Shaping a minibinder for a LysM protein

The target is a LysM domain-containing protein from the leotiomyceta fungi, possibly just one domain of it: MRFDVVFVLSSFLGVSDALRRGCKMNPNHKGEGWYYATSIDTVENVAADFCTNPSVVRQWNNLKGELMPGMSVKVPCRARHRDCRKNTPTDGAYVIVRGDTLGSIAEDFCTNADSLQAMNSGTIKNKDFIQPGWVIQVPCSWN

The starting design is a 68-residue minibinder: QLTPAQRARYRRYFIRPLRGYYRELRRAARAGDEDAYFDADMKIAIALEHGQPEWGLSDEEVERIARS

A model of the two together, with the target as the first chain:
Amino acid sequence: MRFDVVFVLSSFLGVSDALRRGCKMNPNHKGEGWYYATSIDTVENVAADFCTNPSVVRQWNNLKGELMPGMSVKVPCRARHRDCRKNTPTDGAYVIVRGDTLGSIAEDFCTNADSLQAMNSGTIKNKDFIQPGWVIQVPCSWN
Amino acid sequence: QLTPAQRARYRRYFIRPLRGYYRELRRAARAGDEDAYFDADMKIAIALEHGQPEWGLSDEEVERIARS
């Protein structure tokens, strides 16, 4: 079978359009880093994307008003690369890949393994056993 | 696309925090606070990487901001 290059690029571009915000990790304080704010950012959507809440973002940045474009915002920051395709107001689809664990998936999506299993009780019978290629629901509110 | 007026506004929204980061840097240097110094230095580095080209600041303008 031959893959249509346009179709393959369209699929990847669709997933890429939902990419998570990046951050620059602080090598001296594990779990902290900086995010450059853009004109579309709010404290709420930045907090949700970085698995925290607006009060933490405000406190860490001495932020009294709105988040302004151009700010270097201190946020919780760790390596992550997973994203989701929204299919309800709060949730979306994620395709399990080789090397995934339910715990590592859950961390990227701001939840825990037990909650993720509960969301997917029809597919995930044992939270220690998942297979590449499974499609599961994950929290996906920042998209 | 931003209008010229909107662009001028957002440019000021970028410059004001950047000036603040340089003041933080100097304050940390005077206090010998290495963690605060590194924090300010990183905020500056990120601001220059993304914002300097975005808002068309020359190196001369950045130097003036750093000293203000």
């Amino acid at each position: 079978m031959r893959f249509d290059v346009v179709f393959v690029l369209s699929s990847f571009l669709g997933v890429s359009d939902a990419l998570r915000r990046g951050c620059k990790m602080n090598p001296n304080h594990k779990g902290e880093g900086w995010y450059y704010a853009t004109s579309i950012d709010t404290v709420e959507n930045v907090a949700a994307d970085f698995c925290t809440n607006p009060s933490v973002v405000r406190q860490w940045n001495n932020l009294k008003g709105e988040l302004m474009p151009g700010m270097s915002v201190k946020v919780p920051c760790r390596a992550r690369h997973r994203d989701c395709r929204k299919n309800t107001p709060t949730d979306g689809a994620y395709v399990i890949v080789r090397g995934d664990t339910l715990g590592s998936i859950a961390e990227d999506f701001c939840t825990n393994a037990d909650s993720l299993q509960a969301m997917n009780s029809g597919t995930i019978k044992n939270k220690d056993f998942i297979q590449p290629g499974w499609v599961i629901q994950v929290p996906c509110s920042w998209n | 696309q931003l209008t010229p007026a909107q662009r001028a506004r957002y440019r000021r929204y970028f410059i004001r925090p950047l000036r603040g980061y340089y003041r933080e840097l100097r304050r940390a240097a005077r206090a010998g606070d290495e963690d605060a110094y590194f924090d300010a230095d990183m905020k500056i580095a990120i601001a220059l990487e993304h914002g300097q080209p975005e808002w068309g600041l020359s190196d001369e303008e950045v130097e003036r901001i750093a000293r203000s």

The site spans target strand residues Trp34 to Tyr36, Gly70 to Ser72 and Lys74, plus loop residues Lys24 to His29, Ser39, Met68 and Pro69. The binder meets it with two helices. All structures and binding outcomes here are computed; none is measured. Each mutant is built on the running best and compared with it, and substitutions always refer to the binder.

1. Problem: What does Phe38→Ile do on helix 2, where the phenyl ring rests against target Pro27 and Trp34? Solution: It is expected to help, and becomes the running best. Ile38 only grazes target Asn26, Pro27 and Asn28, but binder Met42 gains contact with target Asn26 and Pro27, and binder Ile46 with target Tyr35. Binder Asp39 loses its hydrogen bond to target Trp34. The smaller side chain may let the helix settle closer.

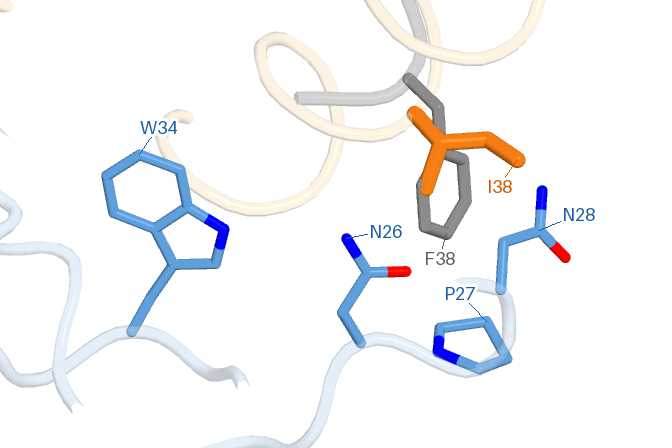
Phe38→Ile near target Asn26, Pro27, Asn28 and Trp34, with the old side chain gray, the new one orange and target residues blue. The close-ups each come from a single predicted structure, whose polar contacts are dashed; the discussion ignores those that don't recur across predictions.

2. Problem: How does Tyr21→Phe/Asp35→Val/Ala47→Pro fare? Tyr21, on helix 1, hydrogen-bonds to the backbone of target Ser72. On helix 2, Asp35 hydrogen-bonds to target His29, and Ala47 brushes target Tyr36 and Ser72. Solution: By the model, this mutant is far less likely to bind, and its placement is uncertain. Two hydrogen-bonding groups vanish and proline may distort the helix, but their effects cannot be separated.

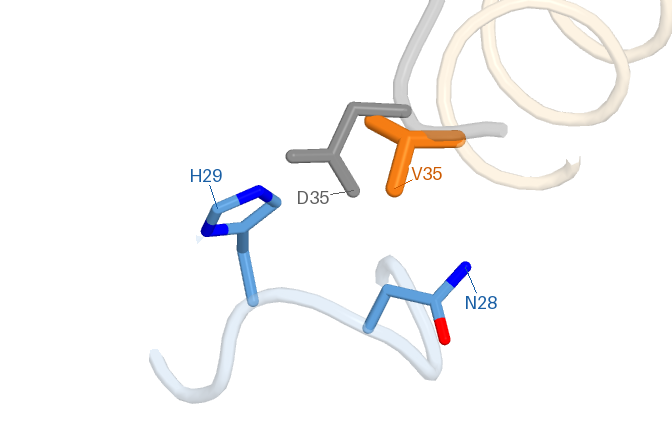
Asp35→Val beside target Asn28 and His29.

3. Problem: What about Tyr21→Leu/Asp35→Ser/Gly51→Asn? This alters the same partners of target Ser72 and His29, plus a helix 2 glycine that skims target Tyr36. Solution: The combination is expected to hurt badly, and no reliable complex emerges. Leucine lacks the hydroxyl, serine lacks the charge and asparagine needs more room; any could contribute.

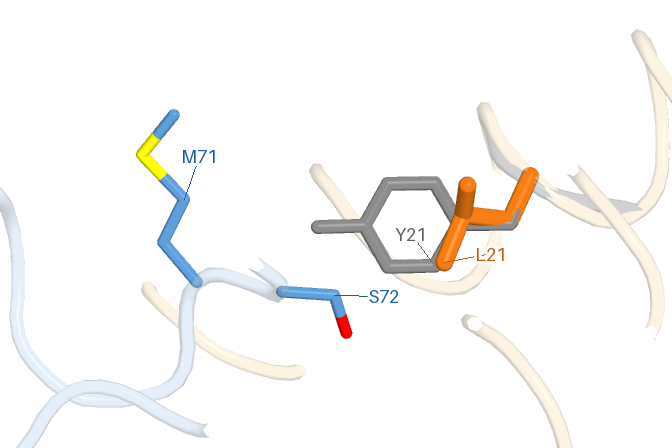
Tyr21→Leu, laid onto the earlier design's pose, near target Met71 and Ser72.

4. Problem: What follows from Tyr10→Met/Phe14→Ala/Glu49→Ile? On helix 1, Tyr10 leans on target Pro69, and Phe14 on target Tyr36 and Gly70. Glu49, on helix 2, forms a salt bridge with target Lys24. Solution: Binding becomes much less likely in the model, which cannot settle on an arrangement. Losing two rings and a charge pair together is a plausible cause.

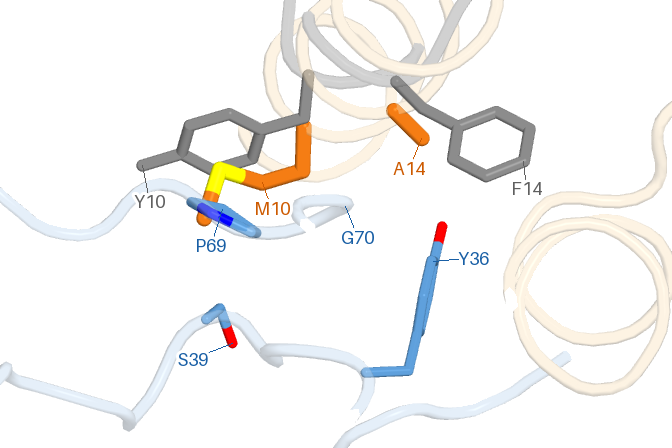
Phe14→Ala and Tyr10→Met near target Tyr36, Ser39, Pro69 and Gly70.

5. Problem: What is the effect of His50→Ala, at a helix 2 position lying against target Tyr36? Solution: This single substitution is expected to hurt severely. The binder has no dependable position afterward, probably because a methyl group cannot cover the tyrosine as the histidine ring does.

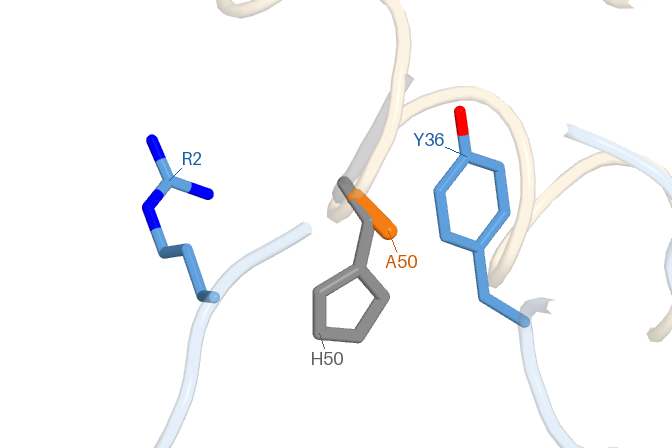
His50→Ala, laid onto the earlier design's pose, with target Arg2 and Tyr36.

6. Problem: Does Glu34→Leu matter, given that this helix 2 glutamate only glances off target Asn28? Solution: The mutant is less likely to bind, by the model. Leu34 makes no lasting contact with the target. A polar side chain may suit this edge better, though so faint a contact explains little.

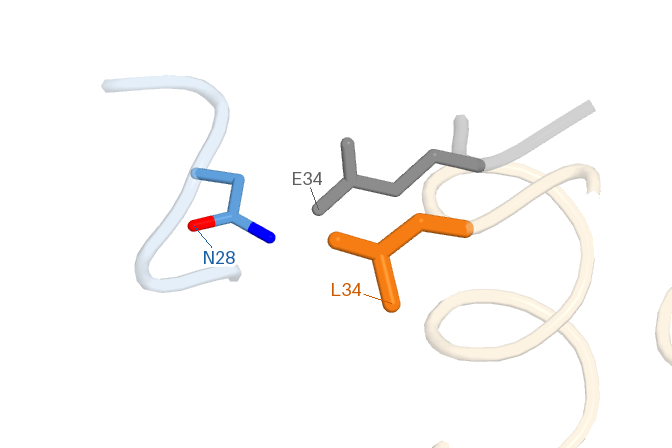
Binder Glu34→Leu beside target Asn28.

7. Problem: How does helix 2 take Met42→Phe/His50→Gln/Glu54→Val? Met42 nestles against target Lys24 through Pro27 and Trp34. His50 touches target Tyr36, and Glu54 hydrogen-bonds to it. Solution: The set is expected to hurt greatly, leaving the docking unresolved. A rigid ring may fit poorly where methionine can bend, but two partners of the tyrosine change too, so the blame is unassigned.

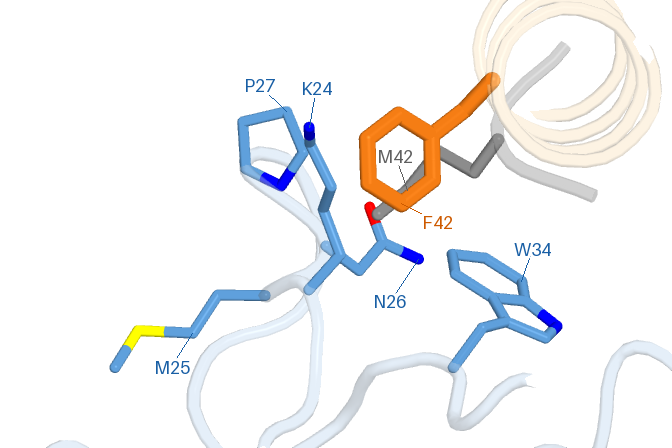
Met42→Phe among target Lys24, Met25, Asn26, Pro27 and Trp34.

8. Problem: What happens with Glu54→Phe alone, replacing that hydrogen-bond partner of target Tyr36? Solution: The model rates binding far less likely and offers no trustworthy complex. Phenylalanine cannot accept the hydrogen bond, and its bulk may also get in the way.

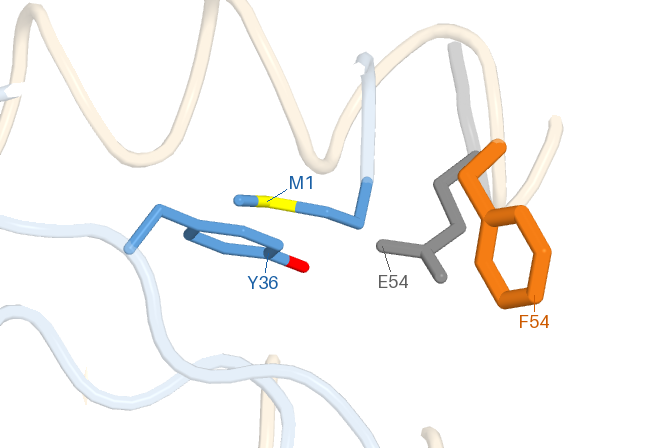
Glu54→Phe, laid onto the earlier design's pose, with target Met1 and Tyr36.

9. Problem: How does Asp35→Gln compare, at the position hydrogen-bonded to target His29? Solution: It is expected to hurt. Gln35 loses that bond and only brushes target Asn26. The histidine may prefer a negatively charged carboxylate to a neutral amide.

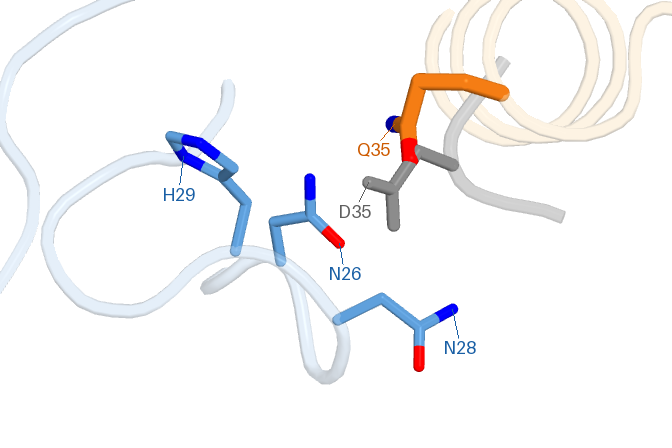
Asp35→Gln near target Asn26, Asn28 and His29.

10. Problem: What does Ile46→Gln do in the middle of helix 2, where isoleucine meets target Trp34, Tyr35, Tyr36 and Ser72? Solution: This mutant is much less likely to bind, by the model, and its orientation is unclear. Burying an amide on this largely aromatic surface probably costs hydrogen bonds to water without replacing them.

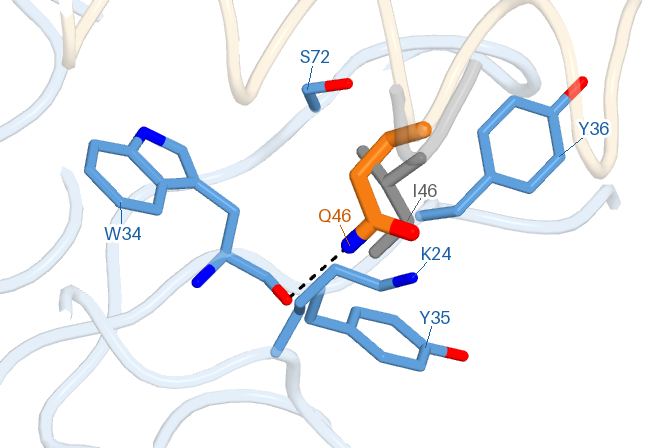
Ile46→Gln with target Lys24, Trp34, Tyr35, Tyr36 and Ser72.

11. Problem: What comes of Ala47→Leu, where alanine lightly touches target Tyr36 and Ser72? Solution: The substitution is expected to do heavy harm, with no convincing fit. The helix likely passes too close to the target here to accommodate leucine.

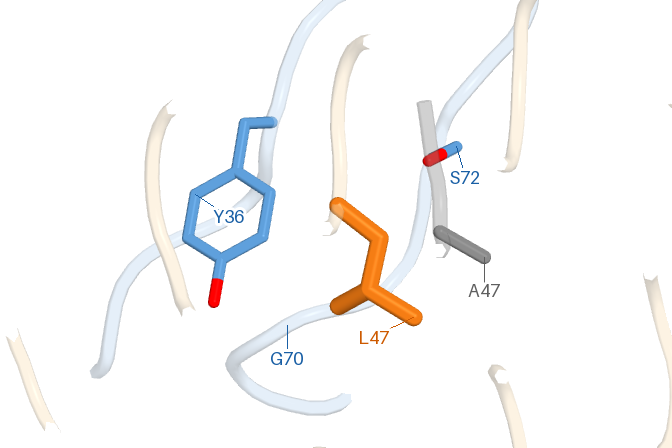
Ala47→Leu near target Tyr36, Gly70 and Ser72.

12. Problem: How does Tyr10→Trp/Tyr13→Phe/Glu49→Lys fare? The two helix 1 tyrosines contact target Pro69 and Met68 respectively, while Glu49 pairs with target Lys24. Solution: By the model, binding is far less likely, and the complex is poorly defined. Setting lysine opposite lysine could cause repulsion, although the altered rings may matter as well.

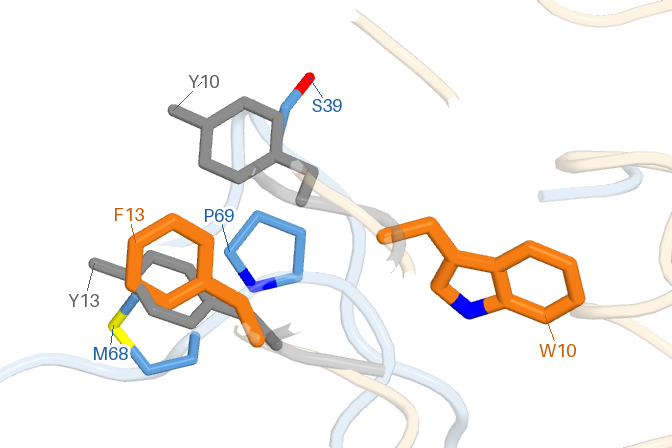
Tyr10→Trp and Tyr13→Phe, laid onto the earlier design's pose, near target Ser39, Met68 and Pro69.

13. Problem: What about Ile38→Gln/Met42→Tyr/Lys43→Tyr? Ile38 skirts the target's Asn26 to Asn28 loop, and Met42 lies between that loop and target Trp34. Lys43 touches target Trp34 and Ser72, with a backbone hydrogen bond to the serine. Solution: Together they are expected to hurt considerably, and the model cannot place the binder with assurance. Two neighboring tyrosines may crowd the tryptophan, though neither is tested alone.

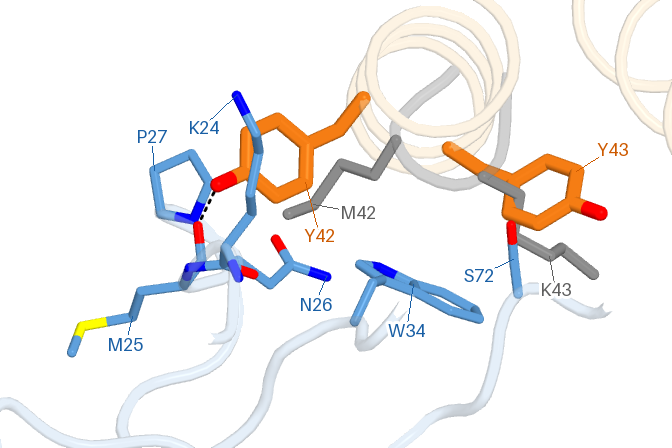
Met42→Tyr and Lys43→Tyr with target Lys24 through Pro27, Trp34 and Ser72.

14. Problem: What does Tyr13→Phe do by itself, removing the hydroxyl from a ring beside target Met68? Solution: The model makes this mutant less likely to bind. Phe13 still touches the same methionine, so the contacts do not explain the drop.

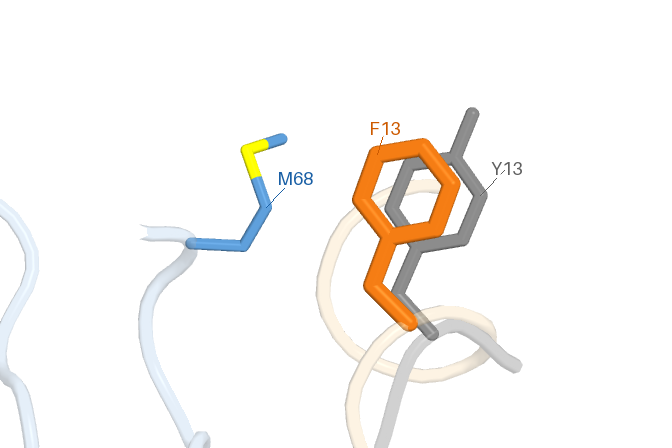
Tyr13→Phe beside target Met68.

15. Problem: How does Tyr10→Ile play out, where the tyrosine sits against target Pro69? Solution: It is expected to hurt, and the binder's position becomes doubtful. Aromatic faces pair well with proline, and the shorter, branched isoleucine may not reproduce that fit.

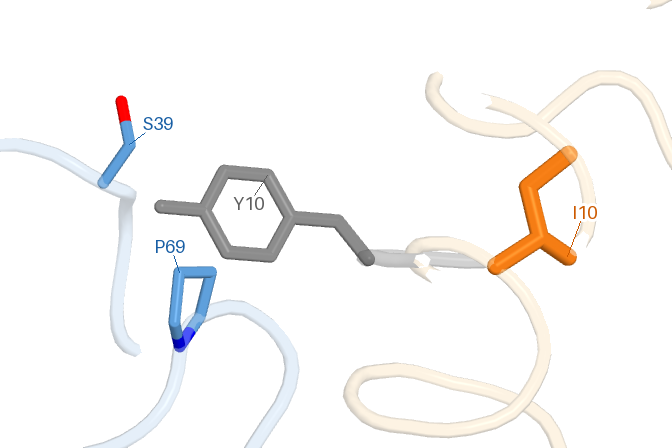
Tyr10→Ile, laid onto the earlier design's pose, near target Ser39 and Pro69.

16. Problem: What follows from Pro17→Phe/Ile46→Val/Ala47→Gly? Pro17, on helix 1, has no persistent target contact. Ile46 lies on target Trp34 through Tyr36 and Ser72, and Ala47 grazes target Tyr36 and Ser72. Solution: This mutant is far more likely to bind, by the model, and becomes the running best. Phe17 reaches target Met68, Gly70 and Met71. Val46 contacts target Lys24, Trp34 and Tyr36, while Gly47 keeps alanine's light touch. The ring may fill unused space as the smaller residues ease the fit, and removing proline may steady helix 1. No substitution can be credited alone.

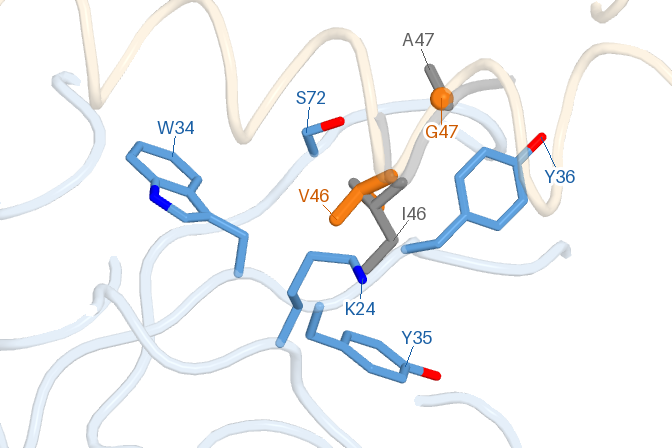
Ile46→Val and Ala47→Gly with target Lys24, Trp34, Tyr35, Tyr36 and Ser72.

17. Problem: How does Arg27→Ala/Asp35→Glu/Ile38→Asn compare? Arg27, on helix 1, has no regular target partner, Asp35 hydrogen-bonds to target His29, and Ile38 skims target Asn26 and Asn28. Solution: The mutant is about as likely to bind, by the model, so the running best stands. Glu35 keeps the histidine bond and rests against that residue, consistent with a preference for an acid. Ala27 stays clear of the target, Asn38 brushes target Asn28, and binder Val46 picks up target Ser72.

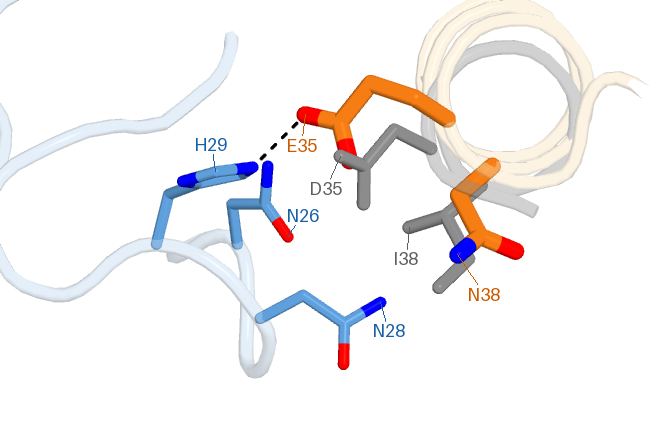
Asp35→Glu and Ile38→Asn near target Asn26, Asn28 and His29.

The best design overall is mutant 16, carrying Pro17→Phe/Phe38→Ile/Ile46→Val/Ala47→Gly. Its interface is confidently predicted, and by the model it is far more likely to bind than the starting design: QLTPAQRARYRRYFIRFLRGYYRELRRAARAGDEDAYIDADMKIAVGLEHGQPEWGLSDEEVERIARS

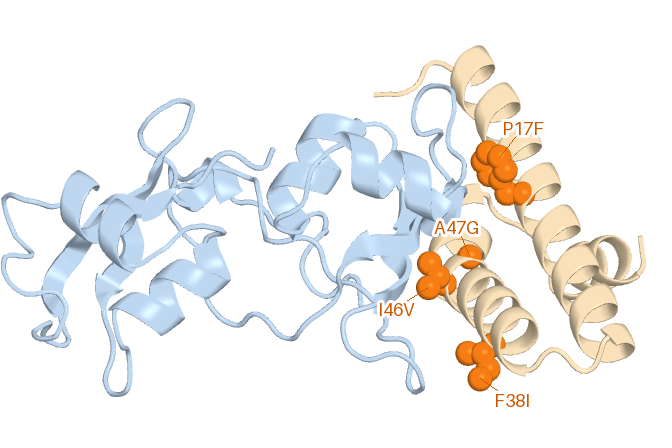
The final complex, with the target pale blue, the binder pale orange and side chains that differ from the start as orange spheres.

What does this target want? On helix 1, the predictions favor an aromatic face over the target's Met68 to Ser72 stretch. Tyrosine is preferred at binder positions 10 and 13. Phe14, Phe17 and the hydrogen-bonding Tyr21 complete that face, though each is tested only alongside other substitutions.

On helix 2, they favor modest hydrophobic side chains against target Trp34 and Tyr36: the best design has flexible Met42 beside Lys43, valine at 46 and glycine at 47, with isoleucine replacing phenylalanine at 38. Around this core, they favor His50 and Glu54 against target Tyr36, an acid at binder position 35 for target His29, and probably Glu49 for target Lys24. They argue against an amide at binder position 46, bulk at 47, leucine at 34, and trading the polar partners of target Tyr36 for hydrophobic ones.